Shaping a minibinder for an ArpU family regulator

Start with a leucine. It sits on a helix of our target, an ArpU family phage transcriptional regulator from Peptococcus, and the starting minibinder closes around it from different sides. Every structure and every effect on binding here comes from computation, with nothing measured.

Target sequence: MPRNGADYQRLRHQAQRLGLNLSTAIPQMKRLLDDYASLAWLTDAPTRPRSARLFSPDQTADALLLLDHWTEANRNPDRAARQIRQNAFLKTMLEQAIDATARYPGEGQCYAAILHRYYCTYPRPTDMAIMDDLHLERSSYYCKKKEAVLCCAIAFFGTVSEECNL

Starting binder: MSNLRYIKKFLYAMIELLLEIVSRSDEEGEKARRELEELLEEVRSAKSLEELIEIYRKLRRVQRKYGLPSDYKSMKRAYYRSRRQ

A model of the two together, with the target as the first chain:
Amino acid sequence: MPRNGADYQRLRHQAQRLGLNLSTAIPQMKRLLDDYASLAWLTDAPTRPRSARLFSPDQTADALLLLDHWTEANRNPDRAARQIRQNAFLKTMLEQAIDATARYPGEGQCYAAILHRYYCTYPRPTDMAIMDDLHLERSSYYCKKKEAVLCCAIAFFGTVSEECNL
Amino acid sequence: MSNLRYIKKFLYAMIELLLEIVSRSDEEGEKARRELEELLEEVRSAKSLEELIEIYRKLRRVQRKYGLPSDYKSMKRAYYRSRRQ
């Protein structure tokens, strides 16, 4: 009996085609999302539109340094959460990846709803509360939550570039 | 999508600025220039954030190895200083 649905295997194949190392990308995505969520009780930094914004070279450099050190190793979650909130570029990357998940064909809106409830809501609701709110049975919910994180990881870490600017 | 493109442009510009700073013709300068040019090609062909993070890690090692400025302000000051000669 497969533990994952057809969408999970499709998402895995897409990630593999993009060259993502799933053994690192998925745990790193979970860690970034958890750290983002740990300061959700602070409401003083609302999301801004990013379409016309240019980030400073220093913010970009800092984001790359933070991501390089964002591993499964023991980390102080409060410091990590402050680093995300204080770096507008990294915060934007995370928020845009969650929003991009909603555009995934078929289940994308369900995935985004799970991610928003679990990682962007304070206090964090229990999995059971989210299941009830979204009208999902237990096994379906946990499968979709796993798929949602994978889809988010693809949006955050993976891309196929056809740009000619370089 | 736009974030990956933005990071690629950032790294490309950073490496090009460092190449302009390393204008020496001695052996150390040639070694630094060669390593920076290799990184520049890696940026051009990179297709994922993971690759770009690794390239930045390599770049920081090159900057330390050859004593190149690591922050953007210092890089710009070194660039303008090199142009005045």
């Amino acid at each position: 009996m497969p533990r994952n649905g057809a969408d999970y295997q499709r998402l895995r194949h897409q990630a593999q085609r993009l060259g993502l190392n799933l053994s690192t990308a998925i745990p790193q995505m979970k860690r970034l999302l958890d750290d983002y969520a740990s300061l959700a009780w602070l409401t003083d930094a609302p999301t801004r539109p990013r379409s016309a914004r240019l980030f400073s070279p220093d913010q970009t450099a800092d984001a790359l340094l933070l991501l390089d050190h964002w591993t499964e190793a023991n980390r102080n979650p409060d410091r990590a959460a402050r680093q995300i909130r204080q770096n507008a570029f990294l915060k934007t990357m995370l928020e845009q990846a969650i929003d991009a998940t909603a555009r995934y064909p078929g289940e994308g809106q369900c995935y985004a709803a799970i991610l928003h409830r679990y990682y962007c809501t304070y206090p964090r609701p229990t999995d059971m509360a989210i299941m009830d709110d979204l009208h999902l049975e237990r096994s379906s919910y946990y499968c979709k939550k796993k798929e949602a994180v994978l889809c988010c990881a693809i949006a955050f870490f993976g891309t196929v570039s056809e740009e000619c600017n370089l | 999508m736009s974030n990956l493109r933005y990071i690629k442009k950032f790294l490309y510009a950073m490496i090009e600025l460092l190449l302009e700073i390393v204008s020496r013709s001695d052996e150390e300068g040639e070694k630094a220039r060669r390593e920076l040019e290799e990184l520049l090609e890696e940026v051009r062909s990179a297709k994922s954030l993971e690759e770009l993070i690794e390239i930045y890690r390599k770049l920081r090692r090159v900057q330390r190895k050859y004593g190149l400025p690591s922050d953007y302000k210092s890089m710009k000051r070194a660039y303008y200083r090199s142009r005045r000669q």

That leucine is the target's L64, touched by I7 and F10 from binder helix 1 and by Y56 from binder helix 3. Swaps are always in the binder, and each trial is compared with the reference, the best design up to that point.

Trial 1. R5E+Y56R ranks far worse. Binder R5, on helix 1, only grazes target E163, while Y56 lies against target A61, L64 and L65. The variant has no reliable pose. Putting a charge in place of a ring on that nonpolar patch is the likelier cost, though the swaps are not separated.

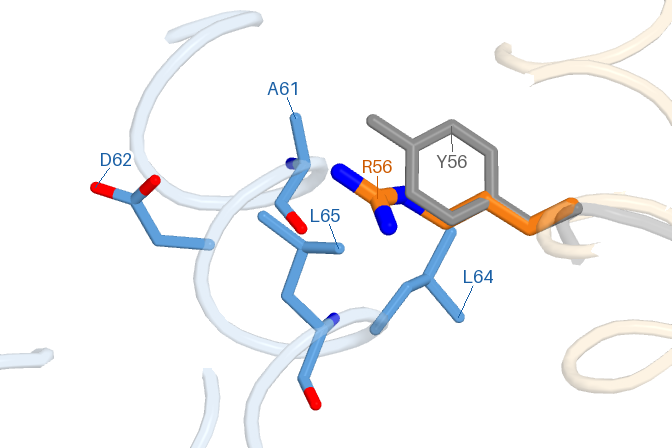
Y56R overlaid on the earlier pose near target A61, L64 and L65, with the old side chain gray, the new one orange and target residues blue. Dashes in these pictures mark polar contacts in a single prediction; some don't hold up in repeat predictions, and the text doesn't count them.

Trial 2. E50A+Y72I is predicted to be damaging. On binder helix 3, E50 hydrogen bonds to the backbone of target N21; alanine instead meets target F157, through packing and a backbone hydrogen bond. On helix 4, Y72 rests on target P57, whereas isoleucine only brushes D58 and A61. Binder Y56 also leaves A61, and the new contacts apparently fail to offset these losses.

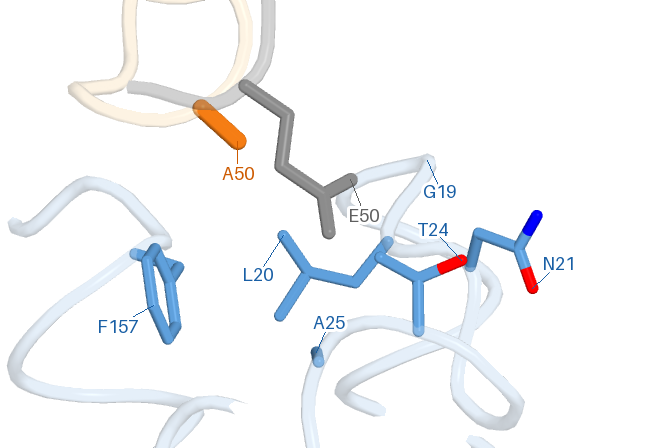
E50A with target N21, T24, A25 and F157.

Trial 3. With R5D+Y56T, the design ranks far worse, and no dependable pose emerges. Threonine is uncharged but probably too short to cover target A61, L64 and L65 as tyrosine does. The aspartate at binder position 5 may contribute too.

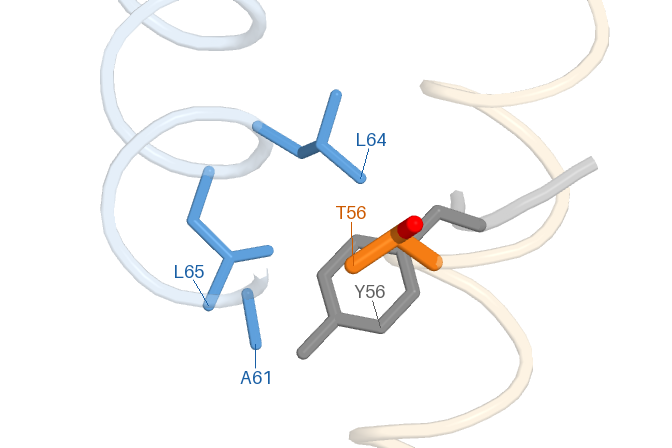
Y56T with target A61, L64 and L65.

Trial 4. R5D+L49F ranks worse. Binder L49, on helix 3, nestles against target M93, F156 and F157 and shares a backbone hydrogen bond with F157. Phenylalanine keeps the hydrophobic character but may be too bulky here. With an uncertain pose and a second swap present, that remains an inference.

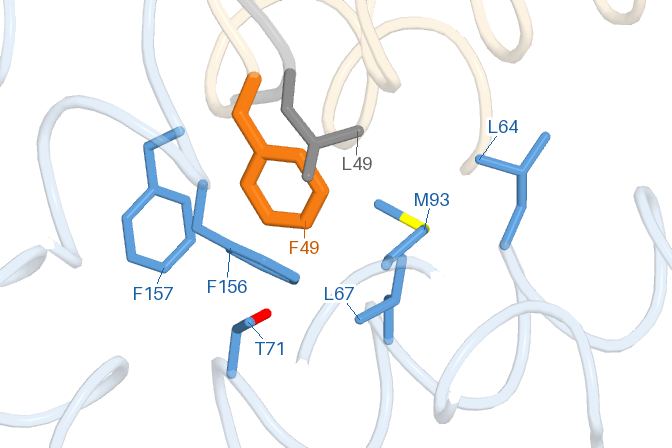
L49F with target L67, M93, F156 and F157.

Trial 5. I7L+R44F+L49R is predicted to be damaging, and the binder finds no clear placement. Binder I7 fits against target L64, F89 and M93, and leucine changes its branching. R44, on helix 2, has no lasting target contact in this reference. The strongest suspect is arginine at 49, which brings a charge to a hydrophobic pocket.

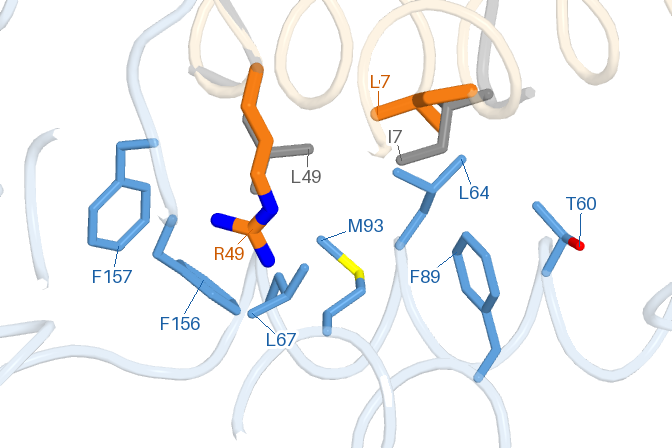
L49R and I7L overlaid on the earlier pose near target L64, F89, M93, F156 and F157.

Trial 6. The pair I7R+E50D ranks far worse, without a trustworthy pose. Target L64, F89 and M93 offer an arginine at binder position 7 no countercharge. Aspartate at 50 keeps its charge but may fall short of the target N21 backbone. The reference is still the starting design.

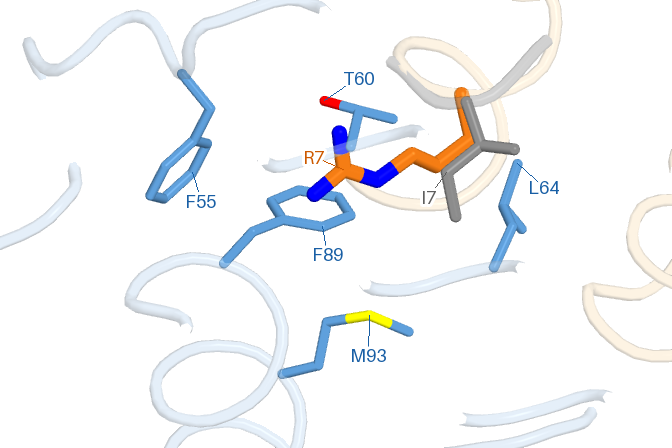
I7R overlaid on the earlier pose near target L64, F89 and M93.

Trial 7. N3P+R5E is predicted to be advantageous. Binder N3 touches target M93 and hydrogen bonds to Q96; proline gives up that bond but packs against F89, M93 and Q96. Its nonpolar ring plausibly suits this surface, and proline is often comfortable in the first turn of a helix. E5 now lies against target C164. Binder L49 gains target L67, while E50 loses its bond to N21 and Y56 slips off A61. Neither swap can claim the gain alone, but R5E's presence here points to Y56R as the trouble in trial 1. Both swaps enter the reference.

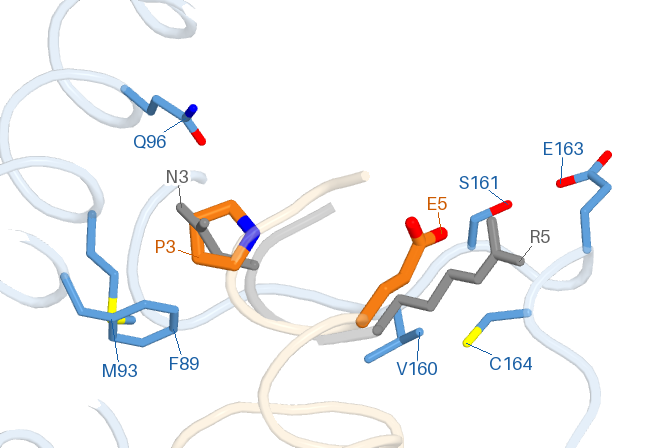
N3P and R5E with target F89, M93, Q96, E163 and C164.

Trial 8. F10Y+R44K looks conservative on paper and ranks far worse. Tyrosine keeps the contacts of binder F10 with target P57, T60, A61 and L64, and binder L11 gains L64, although the added hydroxyl may be awkward to bury. In this reference, R44 packs against target L166 and hydrogen bonds to its backbone; lysine holds neither contact. Either swap could be responsible.

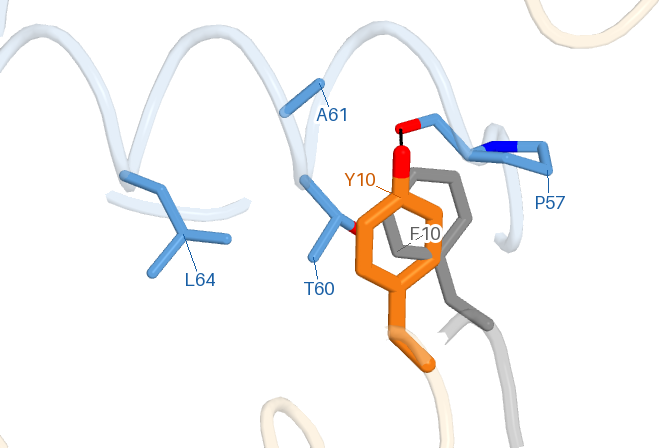
F10Y with target P57, T60, A61 and L64.

Trial 9. S25T+Y56T+R57S is predicted to be highly damaging, leaving the pose unresolved. Binder S25 is in a loop without steady target contact. The other swaps strip helix 3 of the ring on target L64 and L65 and of the salt bridge from R57 to target D68. Small polar side chains probably replace neither.

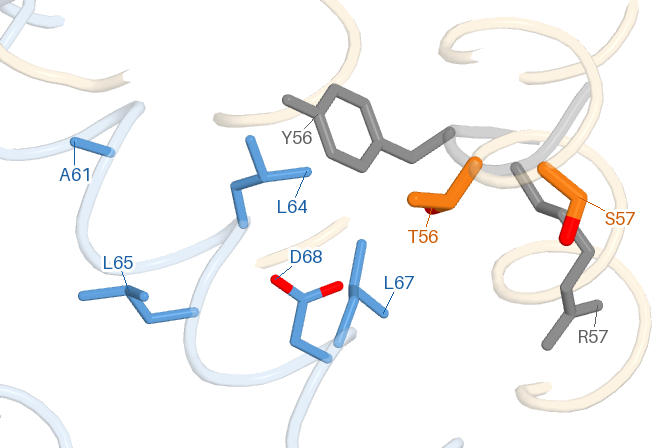
Y56T and R57S with target L64, L65 and D68.

Trial 10. For L11F+R60M, the ranking is far worse and the pose unreliable. Binder L11 barely reaches target L64, and a ring here could crowd helix 1. R60, on helix 3, leans on target L65. Methionine could in principle do the same, so the contacts leave this result unexplained.

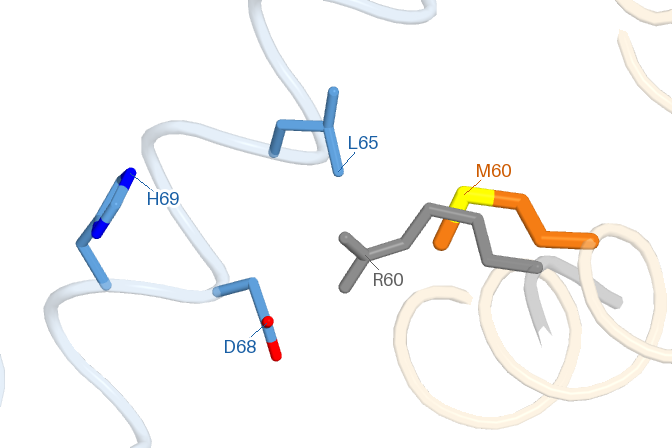
R60M with target L65, D68 and H69.

Trial 11. L4A+R57Y ranks far worse, with no convincing pose. Binder L4 covers target T159 and V160, and alanine offers much less surface. Tyrosine at 57 cannot form the salt bridge to target D68. As in trial 9, losing that bridge accompanies a large drop, though again alongside another change.

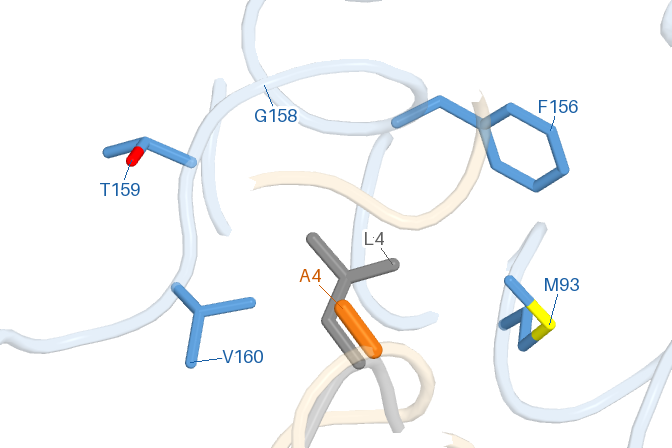
L4A overlaid on the earlier pose near target T159 and V160.

Trial 12. The combination E5R+Y12Q+R60E is predicted to be severely damaging, and the complex is poorly defined. Binder position 5, now against target C164, reverts to arginine. Y12 surrenders the ring that rests on target L166. Position 60, beside target L65, turns negative near an already acidic helix. All could plausibly contribute.

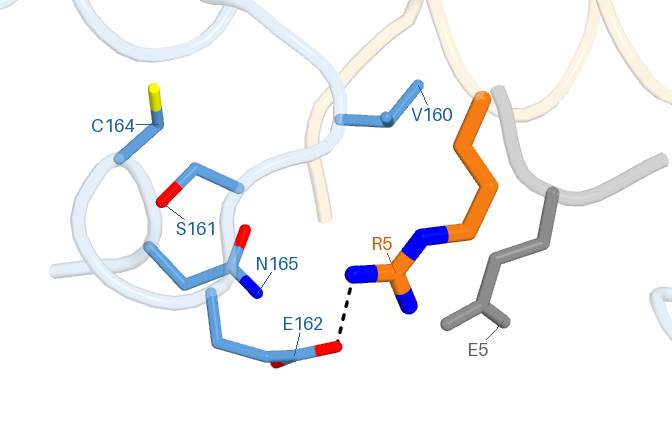
E5R with target V160, E162, C164 and N165.

Trial 13. K9R+L11R ranks far worse. Binder K9 only skims target L166, as L11 does L64, so those contacts say little about why the variant lacks a reliable pose. Perhaps arginine at 11 disturbs the binder's own helix packing or brings charge too near L64.

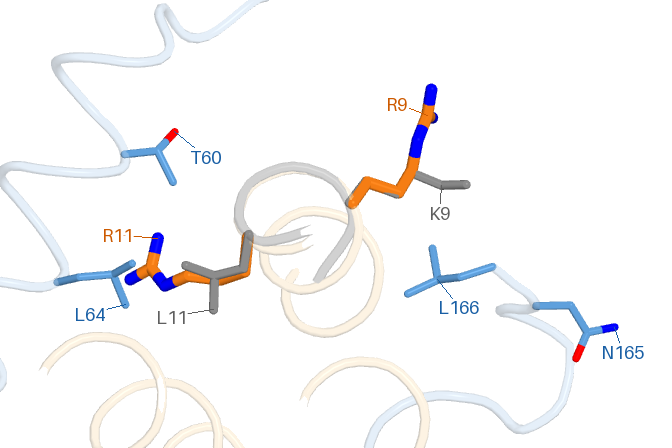
K9R and L11R overlaid on the earlier pose near target L64 and L166.

Trial 14. I53K+Y72I is predicted to be very damaging. Binder I53, on helix 3, packs against target L67 and D68. A lysine might seem a good partner for D68, but it sacrifices a branched nonpolar group beside L67, and no credible pose supports such a pairing. Y72I also removes the ring from target P57, as in trial 2.

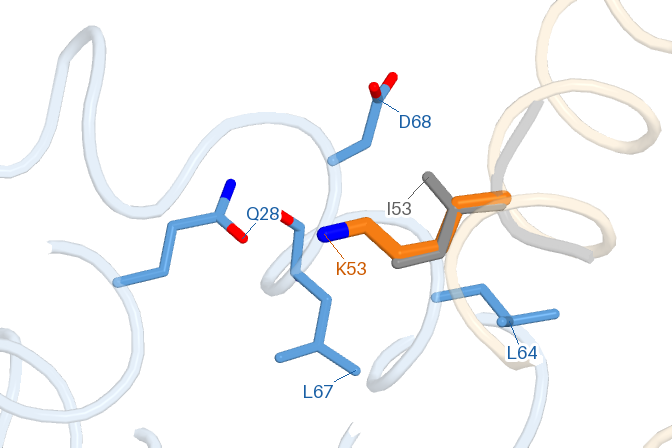
I53K overlaid on the earlier pose near target L64, L67 and D68.

Trial 15. With E5Y+K8E+F10L, the binder ranks far worse and has no settled placement. Tyrosine adds bulk beside target C164. Binder K8 lies along target V160 and L166, and reversing its charge may be unwelcome near the target's acidic tail. Leucine reshapes the contact with target P57, T60, A61 and L64. We cannot divide the cost among them.

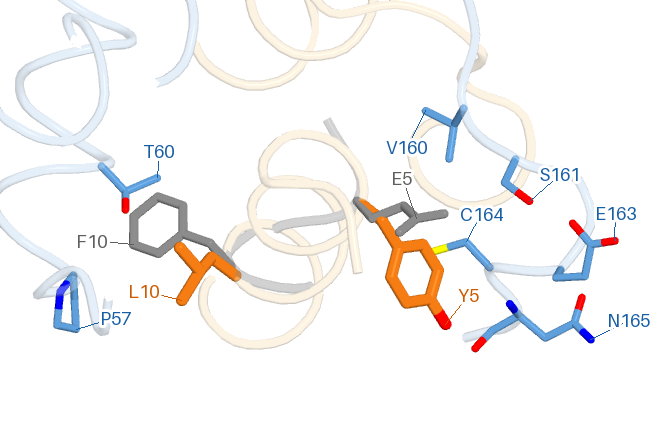
F10L and E5Y overlaid on the earlier pose near target P57, T60 and C164.

Trial 16. F10V+K76R+S82V ranks better. Valine keeps target P57 and T60 but releases A61 and L64. Its neighbours on binder helix 1 fill in: I7 gains T60, L11 gains L64 and M14 gains A61. Meanwhile, binder L4 loses target T159 and Y56 loses L65. A smaller residue may let helix 1 sit closer, although leucine did not rescue trial 15. Positions 76 and 82, on helix 4, have no steady target contact before or after, but could act through the fold. All three swaps join the reference.

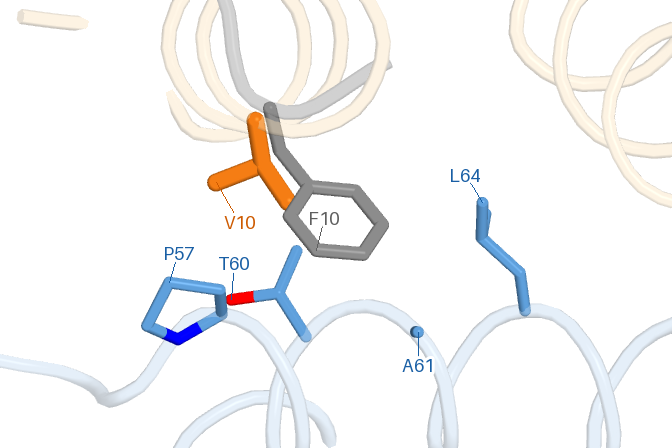
F10V with target P57, T60, A61 and L64.

Trial 17. Y6E+E50A is predicted to be strongly damaging. Binder Y6 hydrogen bonds to the backbone of target F55 and packs against F55, T60 and F89; glutamate retains only F89. E50 barely meets target N21 by now, and alanine again picks up F157. The pose shifts, with binder K8 leaving target V160, I53 leaving D68 and Y56 trading A61 for L65. Losing the tyrosine is the likely driver, though E50A also ranks worse in its earlier pairing.

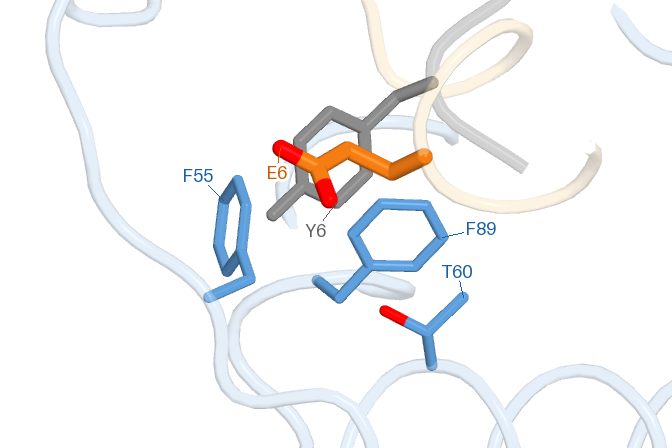
Y6E with target F55, T60 and F89.

Trial 18. M14W+E50W ranks far worse, with no reliable pose. Binder M14 now rests on target A61, where a rigid tryptophan may push the helices apart. Tryptophan at 50 replaces a faint contact with target N21 and could crowd the nearby surface.

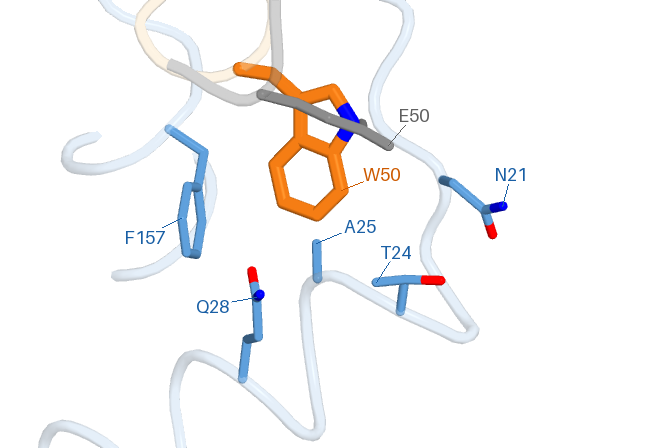
E50W with target N21, T24, A25, Q28 and F157.

The best design overall comes from trial 16 and carries N3P+R5E+F10V+K76R+S82V. It ranks far better than the start, and its predicted interface is confident.

Final binder: MSPLEYIKKVLYAMIELLLEIVSRSDEEGEKARRELEELLEEVRSAKSLEELIEIYRKLRRVQRKYGLPSDYKSMRRAYYRVRRQ

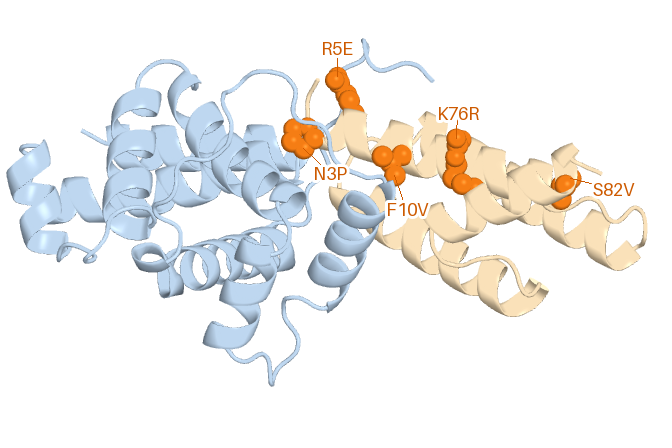
The final complex, with the target pale blue, the binder pale orange and side chains that differ from the start as orange spheres.

So what does this target want? The predictions favor close nonpolar packing over its L64, F89, M93, F156 and F157, supplied by binder P3, I7, L11 and L49. They favor compact valine at binder position 10, with M14 reaching target A61. Binder tyrosines cover the surrounding surface: Y6 at target F55, with its hydrogen bond, Y56 at A61 and L64, and Y72 at P57. On helix 3, the favored arrangement keeps I53 against target L67, R57 paired with D68 and R60 on L65. Binder L4, E5, K8, K9 and Y12 line the target's tail from V160 to L166.

Since swaps always come in groups, the cautions are inferences. The predictions argue against charge at binder positions 7, 11, 49 and 53, against larger rings at 11, 14, 49 and 50, and against giving up the contacting tyrosines or the salt bridge to target D68.